# Designing a minibinder for phosphoheptose isomerase

The target is phosphoheptose isomerase from Pseudomonadota.

Target sequence: MLDLRIQQHFIDSADLHYQVAEGLAKPVDAAVQAVLACVTGGGKVLTAGLGTSAGLAQYLAGLLVGGFERERPGLSAMALSADAQMASLWPEEQGLASQVRALGHTADVLFLISAQGAESALVQAVQAAHEREMSVVALTGQQGGVLARQLRETDVHVCVPHERVARIREVQQLVLHCLCDGIDTQLLGEQESF

Starting binder sequence: GPSPAKRARIEGLAKKLNKVLAKLQKKAKQLLKYAKDKKKRDELIMEIFDVSERIDQILGQDPEEADVDQMGEDLIEIEAEYLDLDERANKLMA

Folding the sequences together gives this model.
Amino acid sequence: MLDLRIQQHFIDSADLHYQVAEGLAKPVDAAVQAVLACVTGGGKVLTAGLGTSAGLAQYLAGLLVGGFERERPGLSAMALSADAQMASLWPEEQGLASQVRALGHTADVLFLISAQGAESALVQAVQAAHEREMSVVALTGQQGGVLARQLRETDVHVCVPHERVARIREVQQLVLHCLCDGIDTQLLGEQESF
Amino acid sequence: GPSPAKRARIEGLAKKLNKVLAKLQKKAKQLLKYAKDKKKRDELIMEIFDVSERIDQILGQDPEEADVDQMGEDLIEIEAEYLDLDERANKLMA
């Protein structure tokens, strides 16, 4: 029955969230620290993803600039474009890397979002970021794929250890909320209780 | 790990640095609540955030590699920066 099938989606998502909460806490903390060091040091966060991950990258940039749940000054961030015009100017795997080379400065952060870590365009973007002395934060799923193998010790990898893309993306959205809350908490301190 | 004497000095400096960090966070929240000039408010809050990040970097050092004398000098500079920021924040909120 369709309602039982729908319930199972919620159950599967809840199980995954419970299973990964402990293991993701420290990688997410590291991502908070990398972003904080960047934006308080005069740098900017360039966010990027392909396909539906582009939406999550735009969401993160918006939360950094516009705020999450607490008022504060906007933090310097923008999402890299993956529109058809950029794709027509370069080979598919070069478009993000070209933007990173043009826009990225020393000490900026490239924040990548991918469900599987298999995209050659993201690998090329990581290489471009390293050429510009940027740090990389990669939010992935599964085992992080070829993308994870491109990361340096100084980069941050947040990996959702799961195979189903839909469940990975649900956890990744929560990670973005945890990141923004962690940034606000570090900048403003914990909220007072009654 | 570091010697007992070095550890005790580090712990004392860390306690003072955390106290300044809490004061910086409180001042940023006061500016958000009371300062009417949003542009000047946000500029000052970003300066507060910069000092706060320097405190976090000092506190995040490996205790074995920490230069305790430099930490003491950093604390003095940070306390002076806090006093300057506090005065400017109070003036803006007046």

All structures and binding effects described here are computed predictions, not measurements.

## The core of binder helix 2

Problem: Round 1 edits the starting binder, which is the first parent sequence. What does F49->W do?

Solution: The calculation strongly disfavors it. Binder F49 nestles against target P73, L187 and L188, whereas the tryptophan variant cannot be placed reliably. The larger ring may fit this hydrophobic patch poorly.

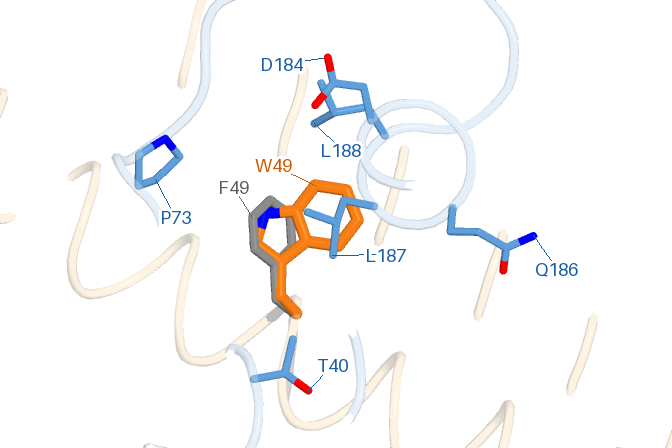
F49->W is overlaid on the parent's pose, with the old side chain gray, the new one orange, and target residues including P73, L187 and L188 blue. Here and below, any dashes link polar atoms that lie close in one sampled model; the discussion ignores those that don't recur across predictions.

Problem: How does R41->M fare in round 2?

Solution: It is expected to reduce affinity sharply. Binder R41 forms a salt bridge with target E71, which neutral methionine cannot replace. That loss may be why no dependable binding arrangement emerges.

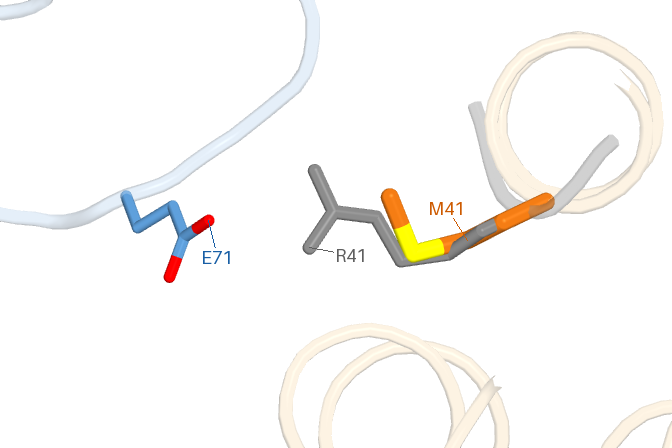
R41->M is overlaid on the parent's pose beside target E71.

Problem: Round 3 tries F49->Y. What does one added hydroxyl do?

Solution: The variant comes out behind in the prediction. Its placement is uncertain, perhaps because a polar group is costly to bury where phenylalanine meets target P73, L187 and L188.

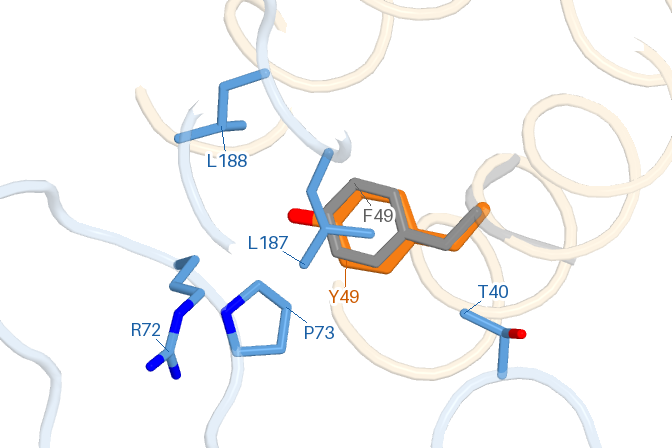
F49->Y is shown with target P73, L187 and L188.

Problem: What follows from S52->I in round 4?

Solution: This edit is favored by the calculation and enters the parent sequence. Binder S52 has no steady partner, but isoleucine reaches target L187, plausibly extending the hydrophobic contact around binder F49. Binder E53 also gains contact with target L36.

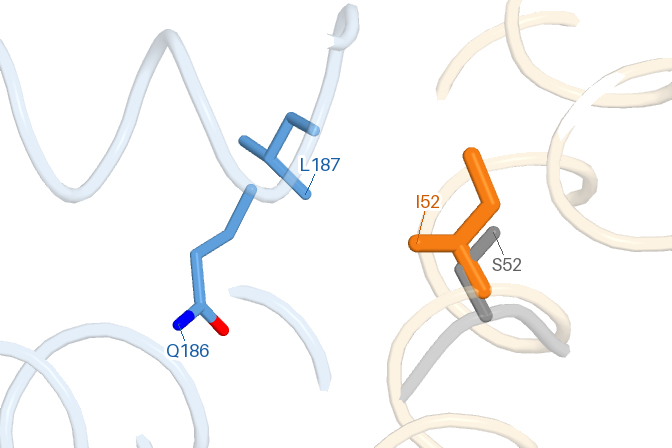
S52->I appears beside target Q186 and L187.

## The target's loops and neighboring helices

Problem: Round 5 edits both helices 1 and 2. How does Q25->R + F49->L compare?

Solution: The pair is expected to reduce affinity. Binder R25 keeps glutamine's hydrogen bond to the target Q186 backbone and its contacts with target L188 and G189. Binder L49 retains target L187 but trades P73 and L188 for L36 and T40, and nearby contacts shift. Losing the ring is a plausible cause, though neither edit is tested alone.

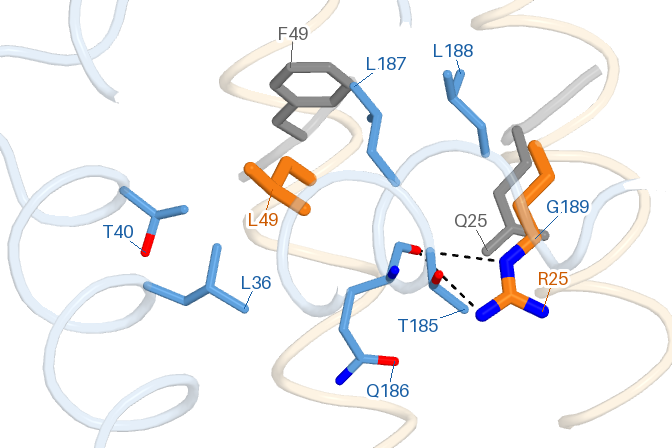
Q25->R + F49->L is shown with target L36, T40 and T185 through G189.

Problem: Round 6 makes two conservative edits in helix 2, R41->K + M46->L. What happens?

Solution: Together they are disfavored by the calculation. Binder K41 only grazes target E71, giving up the salt bridge, and binder L46 keeps target P73 but loses L75. Although binder F49 gains target R72, shorter reach at either edited position could explain the result.

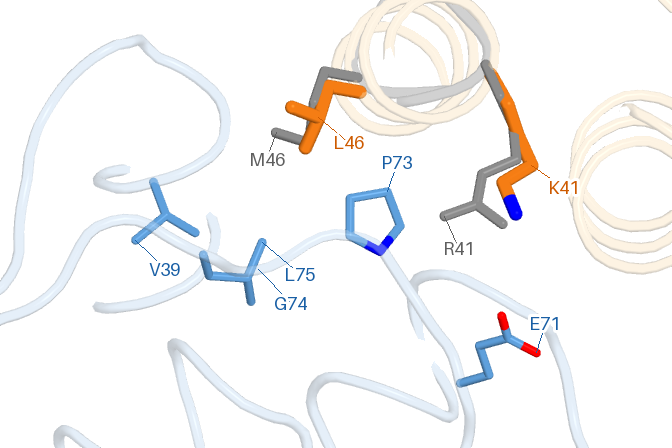
R41->K + M46->L appears with target E71, P73 and L75.

Problem: What does reversing a helix 2 charge with D50->R do in round 7?

Solution: It is expected to enhance affinity and is carried forward. Aspartate hardly reaches target T40, while arginine rests against it. Either the added contact or the removal of a negative charge could contribute.

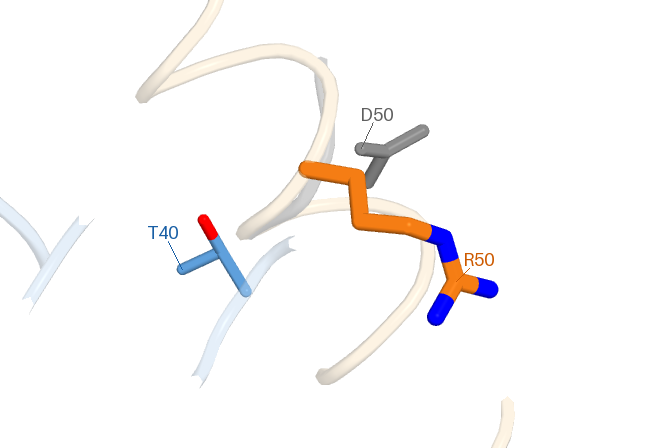
D50->R is drawn next to target T40.

Problem: How does I45->Y, also in helix 2, fare in round 8?

Solution: It falls far behind in the prediction. Binder I45 sits against target P73, and the tyrosine variant yields no trustworthy pose. A bulky ring with a polar tip may crowd this loop.

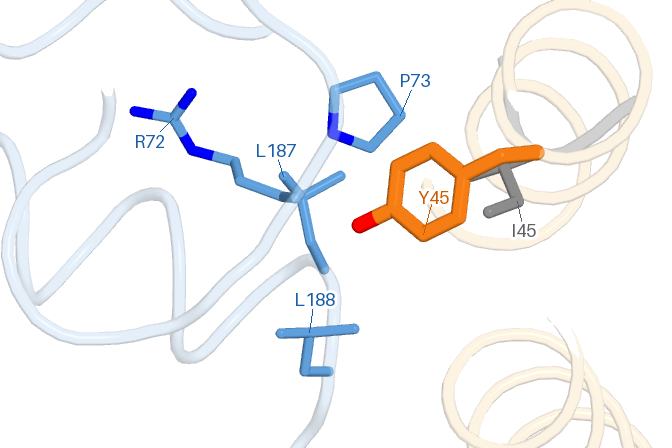
I45->Y is shown with target R72, P73, L187 and L188.

Problem: Round 9 removes a side chain from helix 2. What is the effect of E53->G?

Solution: The calculation favors it, and it joins the parent sequence. Binder E53 lies against target L36, A37 and T40, whereas glycine just skims T40. Elsewhere, binder K29, F49 and D56 gain contacts with target L188, R72 and L36, respectively. Glycine usually costs helix stability, but here it may let the partners settle together more comfortably.

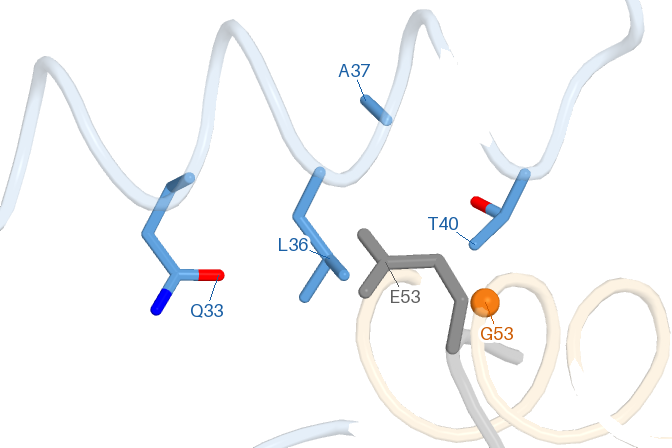
E53->G appears opposite target L36, A37 and T40.

## Around target Q186, L188 and T40

Problem: Round 10 combines K29->R + D56->L, in helices 1 and 2. How does the pair do?

Solution: It comes out ahead in the prediction, and both edits are kept. Binder R29 preserves lysine's packing and backbone hydrogen bond with target L188, without its close approach to the positive target R70. Binder L56 leans on target Q186, replacing aspartate's hydrogen bond there and its contact with target L36, while binder F49 loses target R72. Reduced repulsion or new packing may help, but their effects cannot be separated.

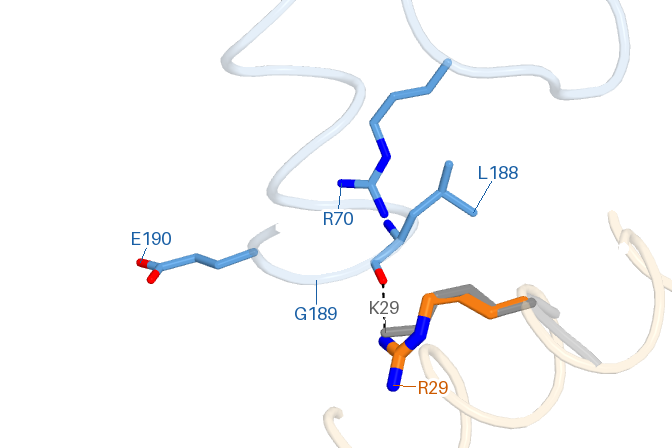
K29->R is shown with target R70, L188, G189 and E190.

Problem: What does A28->S in helix 1 bring in round 11?

Solution: Predicted affinity is about the same, so the parent sequence stays. Alanine brushes target L188, and serine brushes both L187 and L188. Neither small side chain seems to contribute much.

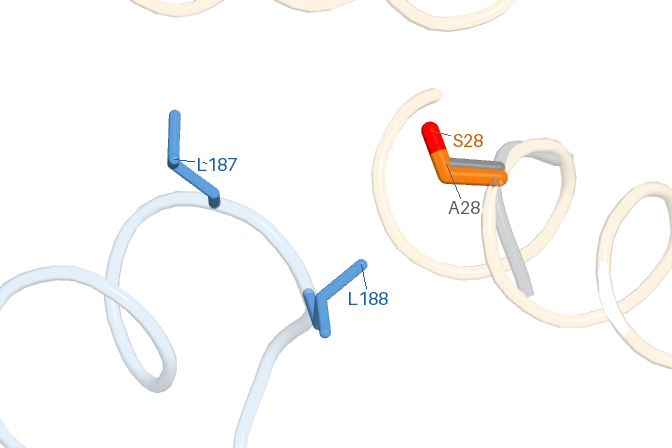
A28->S is drawn near target L187 and L188.

Problem: Round 12 shortens a helix 2 side chain with R50->S. What changes?

Solution: The calculation has no clear preference, and binder R50 remains. In this parent sequence, arginine makes only glancing contact with target T40, as does serine. This suggests that round 7 owes more to removing aspartate than to adding arginine.

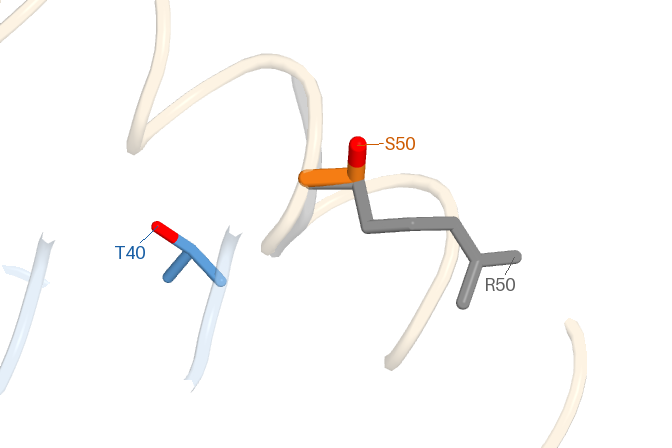
R50->S appears beside target T40.

Problem: How does R29->L in helix 1 compare in round 13?

Solution: It comes out level in the prediction and is not adopted. Leucine loses the hydrogen bond to the target L188 backbone but still lies against that residue, and binder F49 regains target R72. The hydrogen bond appears dispensable.

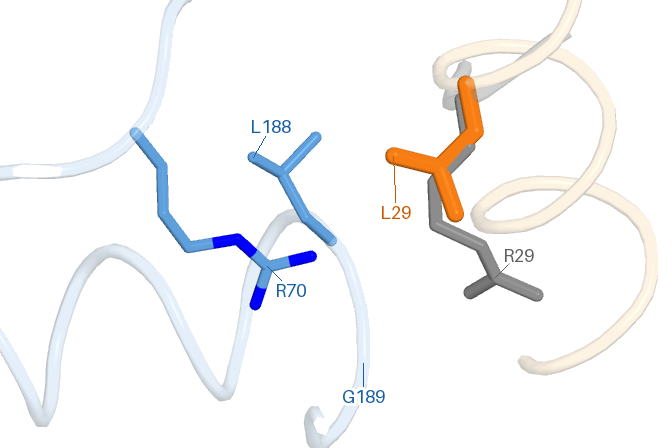
R29->L is shown with target R70, L188 and G189.

Problem: And what about R29->M in round 14?

Solution: Affinity is expected to change little, so binder R29 stays. Methionine also touches target L188 without the hydrogen bond, suggesting that nonpolar contact is enough here.

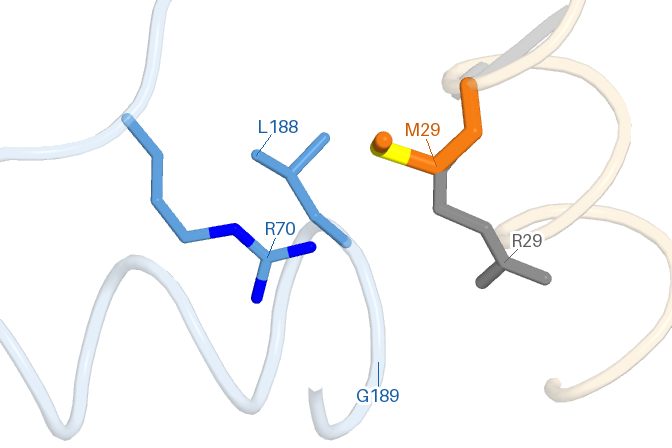
R29->M is drawn with target R70, L188 and G189.

Problem: Round 15 adds a negative charge to helix 2. What does Q57->E do?

Solution: The calculation is indifferent, and the edit is not kept. Both side chains make only faint contact with target A37, so this position probably lies too far out for its charge to matter.

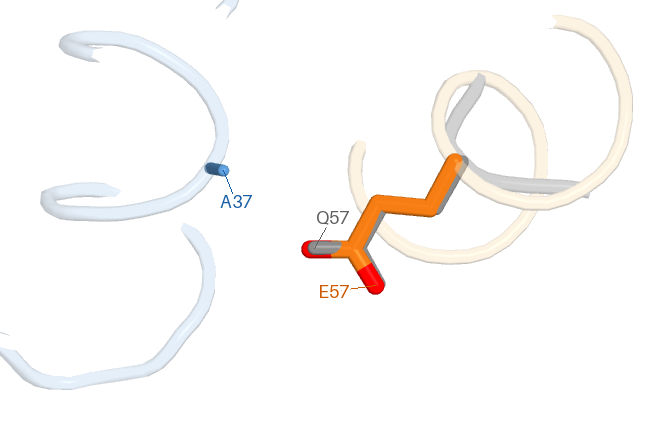
Q57->E appears near target A37.

Problem: How does R29->Q + F49->W fare in round 16?

Solution: The combination is disfavored by the calculation. Binder Q29 keeps arginine's packing and hydrogen bond with target L188. Binder W49 leaves target L188, contacts R72, P73, L75 and L187, and hydrogen bonds to the L187 backbone. Meanwhile, binder M46 loses target P73 and L75, and binder L32 loses target E71. Tryptophan may displace its neighbors, consistent with round 1, although the glutamine edit is not tested alone.

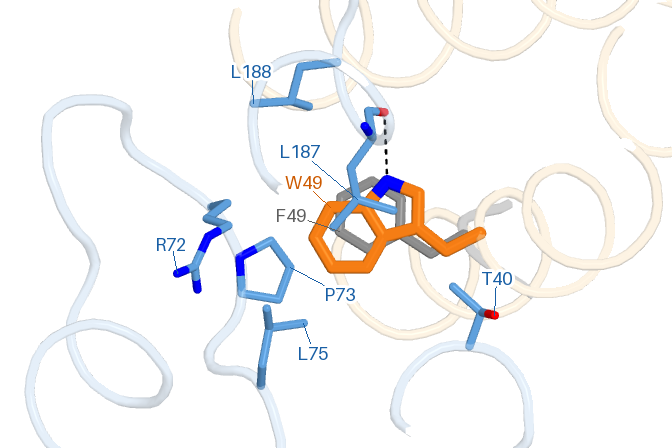
F49->W is shown among target R72, P73, L75, L187 and L188.

Problem: What is the effect of R50->H in round 17?

Solution: It roughly ties in the prediction, leaving the parent sequence unchanged. Histidine replaces a light touch on target T40 with a hydrogen bond to its backbone. An exposed hydrogen bond competes with water, which may explain the lack of benefit.

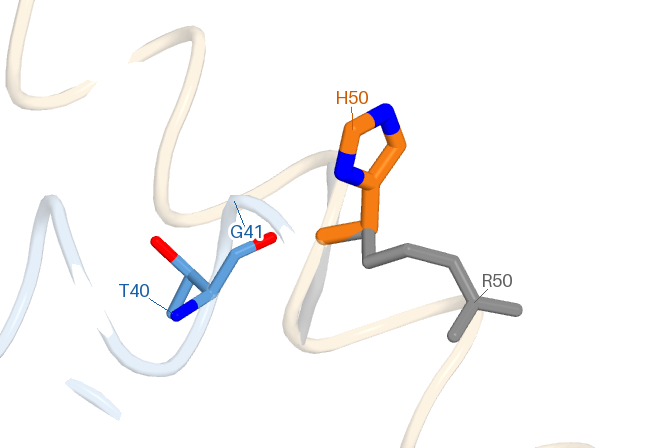
R50->H is drawn beside target T40 and G41.

Problem: Round 18 tries R29->W + L56->Q. How does it compare?

Solution: The pair is expected to reduce affinity and is set aside. Binder W29 has no stable target contact, losing both packing and hydrogen bonding with target L188. Binder Q56 exchanges leucine's packing against target Q186 for a hydrogen bond and touches target L36, much as aspartate does at this position. Either edit could be responsible.

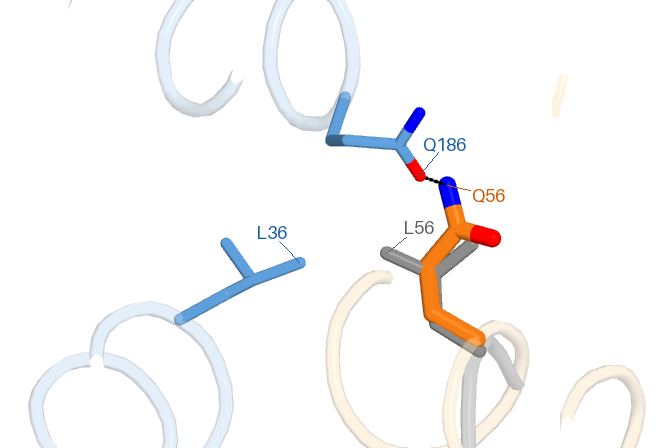
L56->Q appears with target L36 and Q186.

## The interface as a whole

The best design is the parent sequence from round 10, carrying K29->R + D50->R + S52->I + E53->G + D56->L. It comes out far ahead of the start in the prediction, and its interface is modelled with confidence.

Final binder sequence: GPSPAKRARIEGLAKKLNKVLAKLQKKARQLLKYAKDKKKRDELIMEIFRVIGRILQILGQDPEEADVDQMGEDLIEIEAEYLDLDERANKLMA

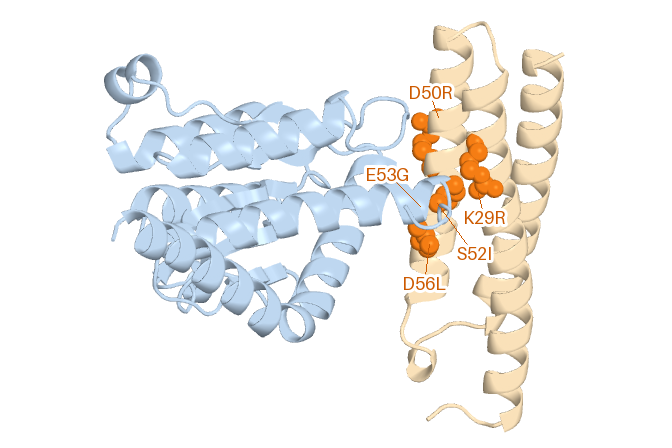
The final complex shows the target in pale blue and the binder in pale orange, with side chains that differ from the start as orange spheres.

The predictions favor a hydrophobic face on binder helix 2, with I45, M46, F49 and I52 covering target P73, L75, L187 and L188. Phenylalanine is preferred among the residues tried at binder position 49, and arginine at position 41 supplies the salt bridge to target E71. Around this core, binder Q25 hydrogen bonds to the target Q186 backbone, while binder L32, D42 and L56 rest against target E71, P73 and Q186, respectively.

The binder's edges allow more choice. Position 29 accepts arginine, leucine or methionine, all of which reach target L188. Near target T40, the predictions favor glycine over glutamate at binder position 53 and arginine over aspartate at 50, where serine and histidine serve about as well. Binder positions 28 and 57 tolerate the edits tried.

The calculations argue against tyrosine at binder position 45, tyrosine or tryptophan at 49, and giving up the salt bridge at 41. An added hydrogen bond is not in itself a reason to expect tighter binding.